The surface this nanobody covers is a patch of strands and neighbouring loops, where hydrophobic side chains and prolines lie among charged residues. It belongs to a cupin domain-containing protein from a Poribacteria bacterium. All structures and outcomes here come from a structure prediction model, and real binding may differ.

Target sequence: MAENLMEEAESAASGRASLTLARGHELTVVLVALKANNVLEEHPAPAAATVITLSGSIIFTTSADKITMEQGEGVAFTGDVLHSVYASEDSAFLVVIGGKQPG

Starting nanobody: EVQLVESGGGLVQAGGSLRLFCAASGFTVRDNWVAWLRQAPGKRREWVALIYDSGKLYYADSVKDRFTISRDNAKNTVSLQMNSLKPEDTAIYFCARMDNLGVDLWGQGTQVTVSS

The two are predicted to dock like this:
Amino acid sequence: MAENLMEEAESAASGRASLTLARGHELTVVLVALKANNVLEEHPAPAAATVITLSGSIIFTTSADKITMEQGEGVAFTGDVLHSVYASEDSAFLVVIGGKQPG
Amino acid sequence: EVQLVESGGGLVQAGGSLRLFCAASGFTVRDNWVAWLRQAPGKRREWVALIYDSGKLYYADSVKDRFTISRDNAKNTVSLQMNSLKPEDTAIYFCARMDNLGVDLWGQGTQVTVSS
């Protein structure tokens, strides 16, 4: 699963690929592959979320924090927080987006 | 073909107002997340406003209470009402579609110039 997603990321201009593992009214879980030296550009969080590194190494950046996250490490943040993710090596990480979605 | 086309940019004096429009084709604004971003010369592109498919709104602090994002599902458009404009609001304004991982479709941009 993650290996196939990394192959897809290598083919993509953005250097990333994703797969939604779960999408319910209360929770969305996305697996992301990000090729080394690529970035998930700064964007706001739609709700409270957690990012967990499954493999590789990523740098999670907000206006307040810059956190290097190796395998098994994670960070939690609230909705509307602008954040970016940089992959210092080929990385896979989990994005868990929780809380009640508006609408 | 999937695209976003911005319009409504122009020259306006400080304190004035301007309304930008973004027309979407190939997908519906109702079912997608649509945003406005802007880029001033020599600066990084920054977030301005976002409307989620649910109707939830996001605004950057610098434009909160002055700018209003809205959508018209019947016309398949998103608009940005910009009031109390300041010279620092001068930028190229981009309409964009996004998901949890960021922008996946960009418009070409429309220039907004606020003179003092």

Numbering runs sequentially along each chain rather than by an antibody scheme. Replacements are always in the binder, and each variant is compared with the working design, the best so far.

Problem: What follows from changing Leu101 to Thr in CDR3?

Solution: Predicted affinity is lower. Both side chains rest against the target's Val32 and Leu40 and both residues hydrogen bond to its Arg16, which the binder's Val103 backbone now also reaches. The smaller, more polar threonine probably fills this hydrophobic spot less well.

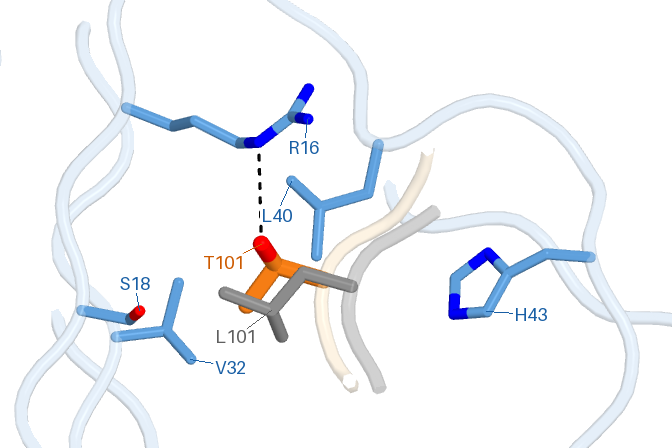
Leu101 to Thr near the target's Arg16, Val32 and Leu40, with the old side chain gray, the new one orange and target residues blue. Here and below, any dashes link polar atoms that lie close in one sampled model; the discussion ignores those that don't recur across predictions.

Problem: Does Ser54 to Ile in CDR2 make a difference?

Solution: The modelled interaction is essentially unchanged. Serine has no lasting contact, whereas isoleucine meets the target's Pro102. The binder's Tyr52 also gains that proline, and its Asp53 bonds to the backbone of target Gly103. These additions bring no clear benefit, so serine stays.

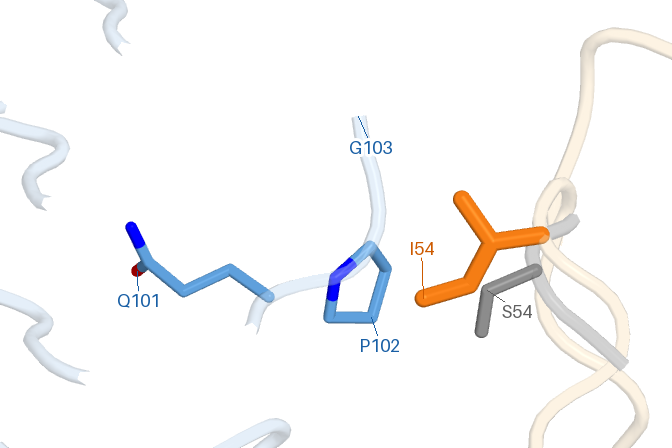
Ser54 to Ile beside the target's Pro102 and Gly103.

Problem: How does the complex respond to Tyr58 to Gly in CDR2?

Solution: This is predicted to destabilize it greatly. Tyrosine lies against the target's Pro44, Asp80 and Leu82, and glycine has no side chain to cover them. The model cannot place the variant reliably, so its contacts are unknown.

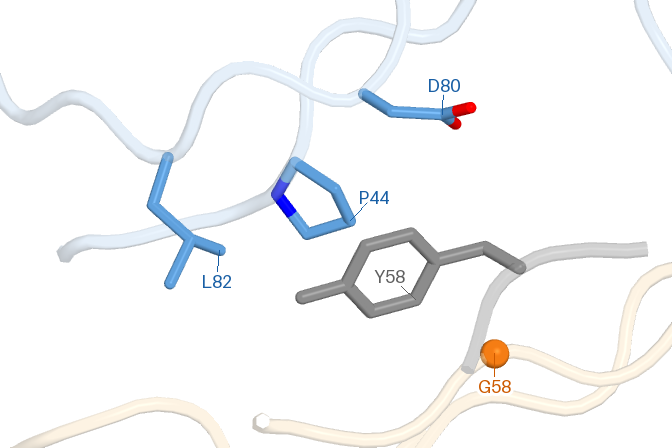
Tyr58 to Gly with the target's Pro44, Asp80 and Leu82.

Problem: What happens with Met98 to Ser and Asn100 to Asp together in CDR3?

Solution: Predicted affinity is higher, and this variant becomes the working design. Serine gives up methionine's contact with the target's His43. Aspartate keeps asparagine's backbone hydrogen bond to His43 and its contact with target Ile97, while its negative charge adds a salt bridge to target Arg23. That bridge is a plausible cause, but neither replacement is tested alone.

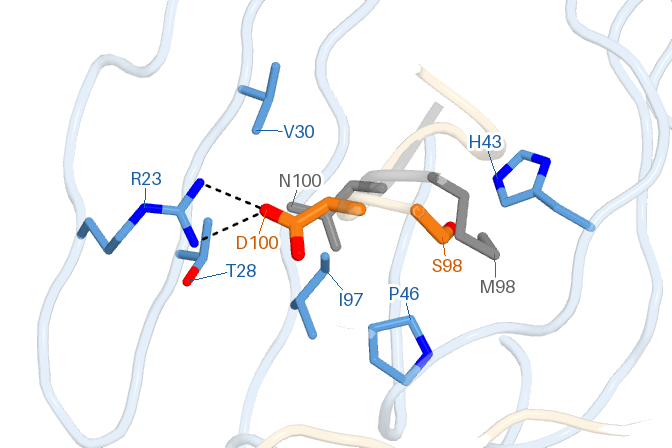
Met98 to Ser and Asn100 to Asp near the target's Arg23, His43 and Ile97.

Problem: What is the effect of Leu50 to Phe in CDR2?

Solution: The modelled interaction gets much weaker, and the binder's position becomes uncertain. Leucine only grazes the target's Pro44, so lost contact explains little. A rigid ring may crowd the neighbouring binder residues.

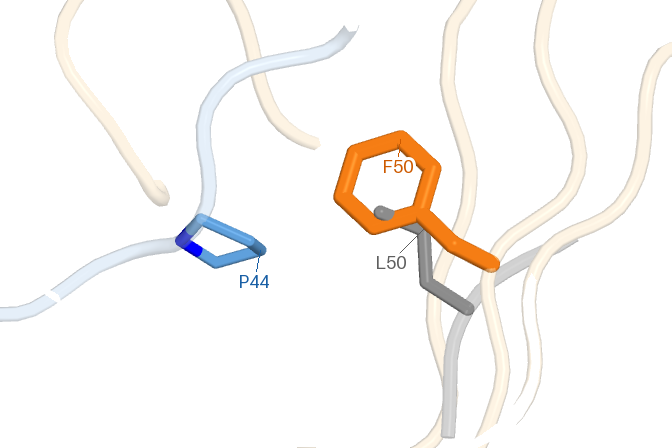
Leu50 to Phe beside the target's Pro44.

Problem: How do Tyr52 to His and Tyr58 to Phe fare together in CDR2?

Solution: Predicted affinity is far lower, with no dependable binding arrangement. In the working design, Tyr52 sits against the target's Pro46 and Pro102, and Tyr58 against Pro44, Asp80 and Leu82. Histidine offers a smaller, more polar ring and phenylalanine lacks the hydroxyl, but this variant cannot separate their effects.

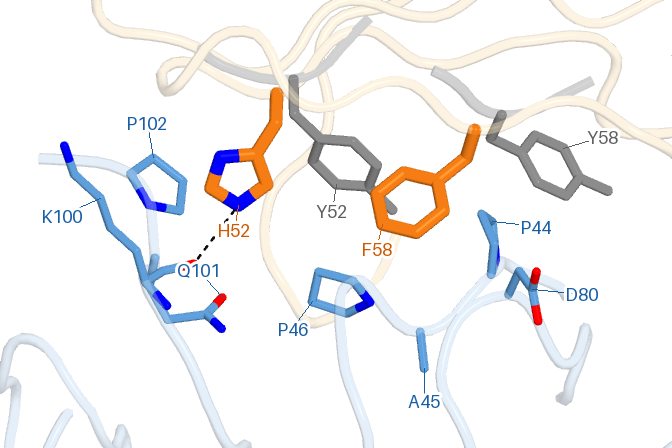
Tyr52 to His and Tyr58 to Phe around the target's Pro44, Pro46, Asp80 and Pro102.

Problem: What comes of Asp53 to Met in CDR2 with Leu101 to Phe in CDR3?

Solution: The pair is predicted to destabilize the complex. Aspartate rests on the target's Gly103, while methionine merely brushes it and Pro102. Phenylalanine keeps leucine's partners, target Val32 and Leu40, and adds Val30 and Val95. Touching more residues need not mean a better fit, though either replacement could be responsible.

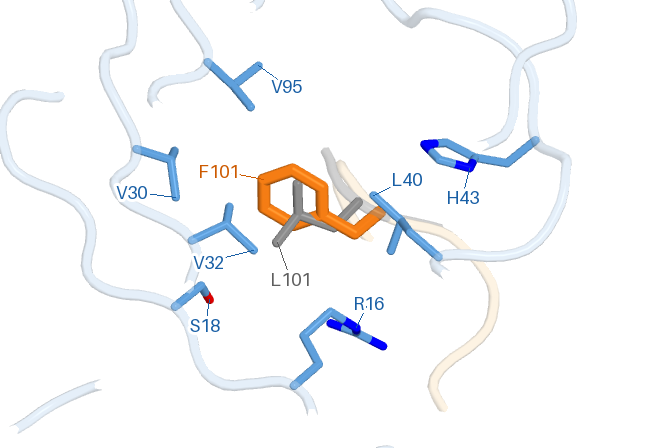
Leu101 to Phe among the target's Val30, Val32, Leu40 and Val95.

Problem: And if Leu101 to Phe is paired with Asp100 to Glu?

Solution: The modelled interaction gets weaker. The longer glutamate retains aspartate's contacts with the target's Arg23, His43 and Ile97, and phenylalanine adds target Val30 to Val32 and Leu40. No partner is lost at either position, so the contacts do not explain the decline.

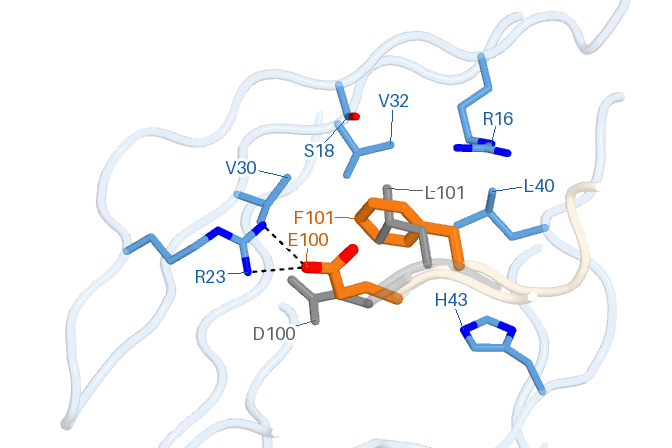
Asp100 to Glu and Leu101 to Phe near the target's Arg23, Val30, Val32 and Leu40.

Problem: What results from Leu50 to Tyr in CDR2 with Gly102 to Ala in CDR3?

Solution: Predicted affinity is much lower, and the model settles on no trustworthy placement. Originally, leucine just reaches the target's Pro44 and glycine its His43. Both replacements add bulk, and the result fits the earlier suggestion that position 50 lacks room for a ring. Alanine's share is unknown.

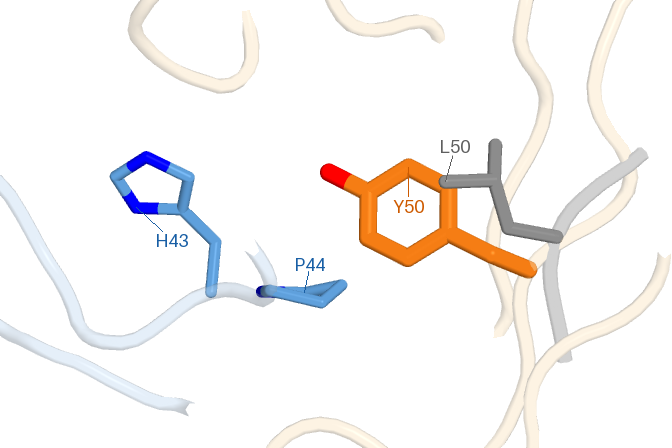
Leu50 to Tyr near the target's His43 and Pro44.

Problem: What does Leu101 to Phe do by itself?

Solution: It is predicted to destabilize the complex severely, leaving the binder's placement in doubt. Leucine's branched shape probably suits the target's Val32 and Leu40 better than a broad ring. The contacts do not show why the paired variants suffer less.

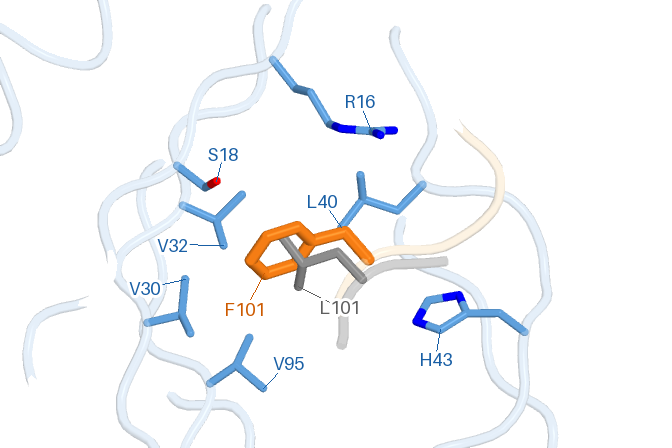
Leu101 to Phe with the target's Val30, Val32, Leu40 and Val95.

Problem: Where does Tyr52 to Ser lead?

Solution: The modelled interaction gets far weaker, and no reliable complex emerges. Aromatic rings stack well on proline, and serine is presumably too short to replace tyrosine against the target's Pro46 and Pro102.

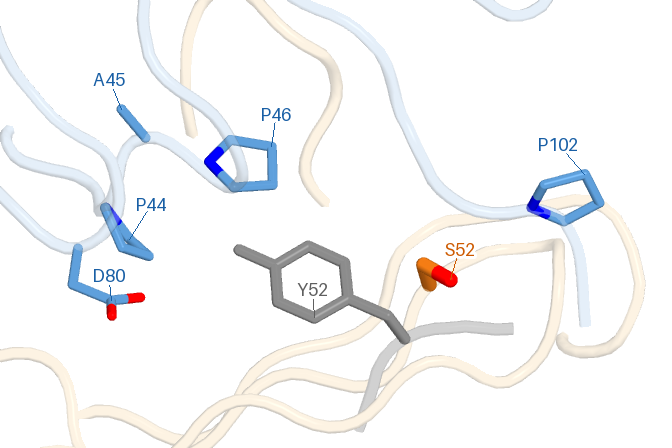
Tyr52 to Ser near the target's Pro46 and Pro102.

Problem: What about Asp53 to Ser in CDR2?

Solution: Predicted affinity is much higher, and this variant is carried forward as the working design. Aspartate rests on the target's Gly103, whereas serine only skims Pro102 and Gly103. The new contacts come from the binder's Trp33 in CDR1, which now lies against both and hydrogen bonds to the Gly103 backbone. A small, uncharged side chain may let this end of the target settle against the tryptophan.

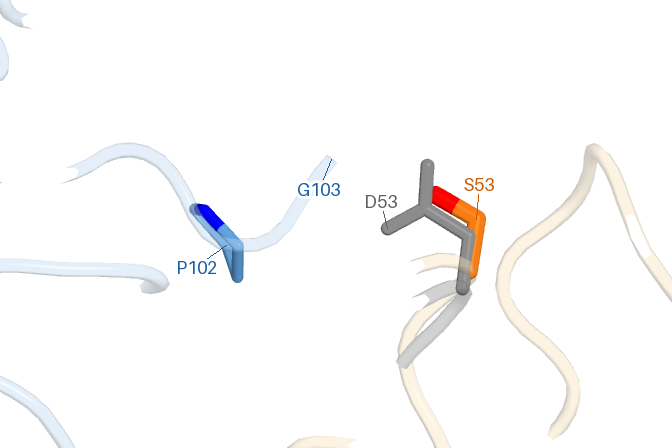
Asp53 to Ser beside the target's Pro102 and Gly103.

Problem: How does Tyr58 to Gly behave in this working design?

Solution: Predicted affinity is again far lower, and the arrangement is uncertain. The ring that covers the target's Pro44 and Asp80 is gone, and the gains around Trp33 apparently cannot compensate.

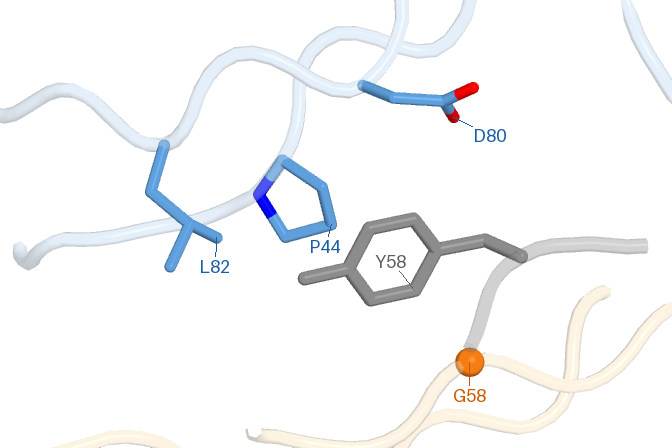
Tyr58 to Gly near the target's Pro44, Asp80 and Leu82.

Problem: What does Tyr58 to Phe do alone?

Solution: Predicted affinity stays about level, so tyrosine is kept. Phenylalanine preserves the contacts with the target's Pro44 and Asp80 and also meets Leu82. The ring seems to matter more than the hydroxyl, which points to His52 as the likelier trouble in the earlier pair.

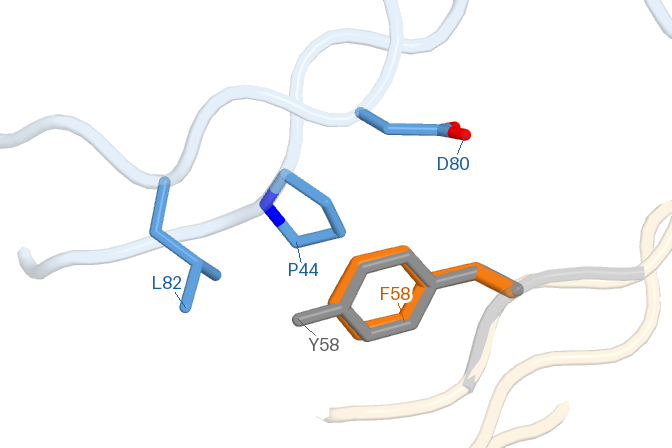
Tyr58 to Phe with the target's Pro44, Asp80 and Leu82.

Problem: What is the outcome of Tyr52 to Lys?

Solution: A large destabilization of the complex is predicted, with no convincing placement. Lysine is long, but its flexible, charged side chain probably cannot match tyrosine's flat face against the target's Pro46 and Pro102.

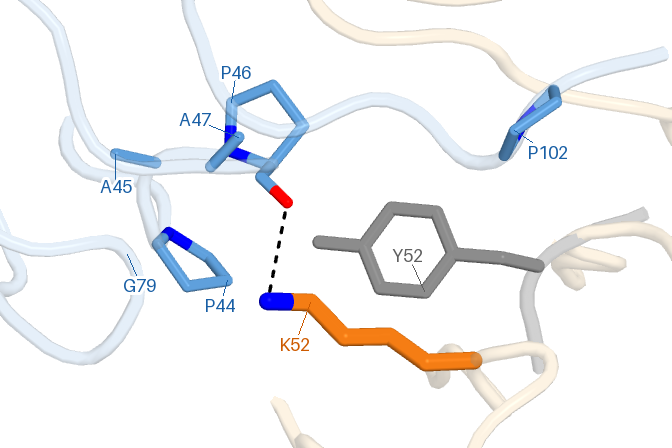
Tyr52 to Lys near the target's Pro46 and Pro102.

Problem: How does Lys56 to Met in CDR2 affect the complex?

Solution: The modelled interaction gets weaker. Lysine hydrogen bonds to the backbone of target Pro46 and touches Pro102, while methionine, lacking the amino group, rests on target Lys100 instead. The binder's Ser53 gains bonds to the Pro102 and Gly103 backbone, but its Trp33 no longer lies against Gly103. The lost lysine bond may outweigh the gains.

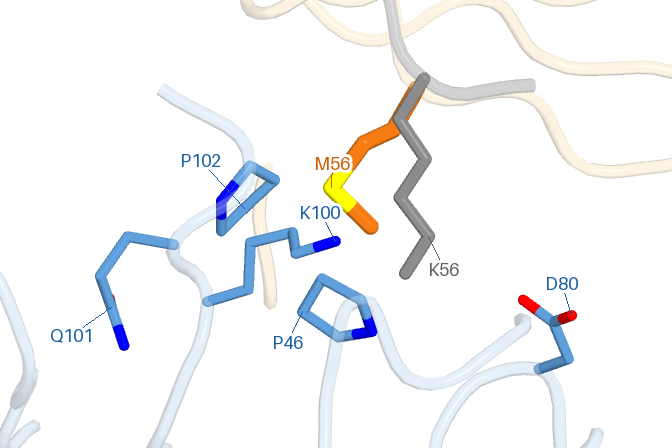
Lys56 to Met near the target's Pro46, Lys100 and Pro102.

Problem: What happens when Tyr52 to Met accompanies Tyr58 to Trp?

Solution: Predicted affinity is much lower, and the model is unsure where the binder sits. Methionine removes the ring that meets the target's Pro46 and Pro102, and tryptophan enlarges the one that meets Pro44 and Asp80. The other results at position 52 cast suspicion on methionine, but tryptophan is not tested separately.

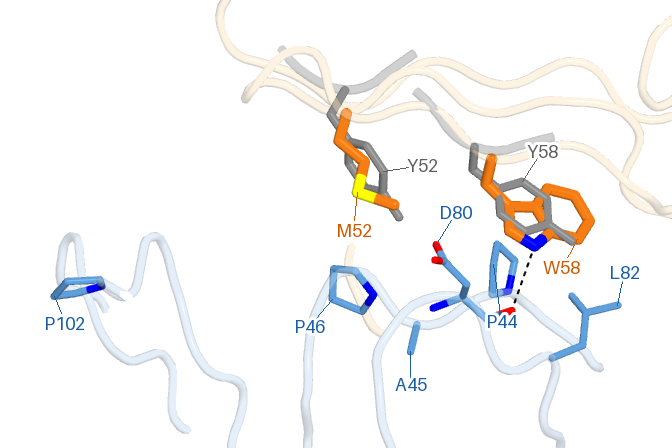
Tyr52 to Met and Tyr58 to Trp around the target's Pro44, Pro46, Asp80 and Pro102.

The best design overall carries Asp53 to Ser, Met98 to Ser and Asn100 to Asp. Its predicted affinity is much higher than that of the start, and its interface is modelled with confidence.

Final nanobody: EVQLVESGGGLVQAGGSLRLFCAASGFTVRDNWVAWLRQAPGKRREWVALIYSSGKLYYADSVKDRFTISRDNAKNTVSLQMNSLKPEDTAIYFCARSDDLGVDLWGQGTQVTVSS

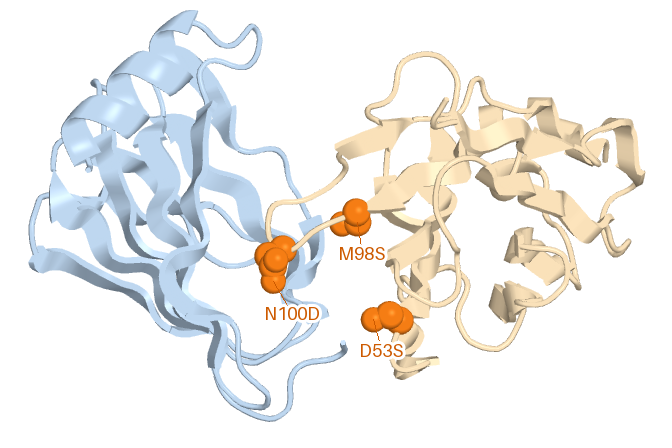
The whole final complex, with the target pale blue, the binder pale orange and the side chains that differ from the start as orange spheres.

Against this target, the predictions favor aromatic rings over its prolines: binder Tyr52 on Pro46 and Pro102, and Tyr or Phe at binder position 58 on Pro44. The binder's Trp33 and framework Trp47, neither of them varied, extend this cover, with Trp47 also meeting target His43 and Leu82 and bonding to the Glu42 backbone.

In CDR2, they favor a small, neutral serine at 53 and a lysine at 56 that can bond to the backbone of target Pro46. In CDR3, they favor leucine at 101 against target Val32 and Leu40, and aspartate at 100 facing target Arg23, assessed together with serine at 98. The changes they argue against are rings at binder positions 50 and 101, threonine at 101, methionine at 56, and loss of the ring at 52 or 58.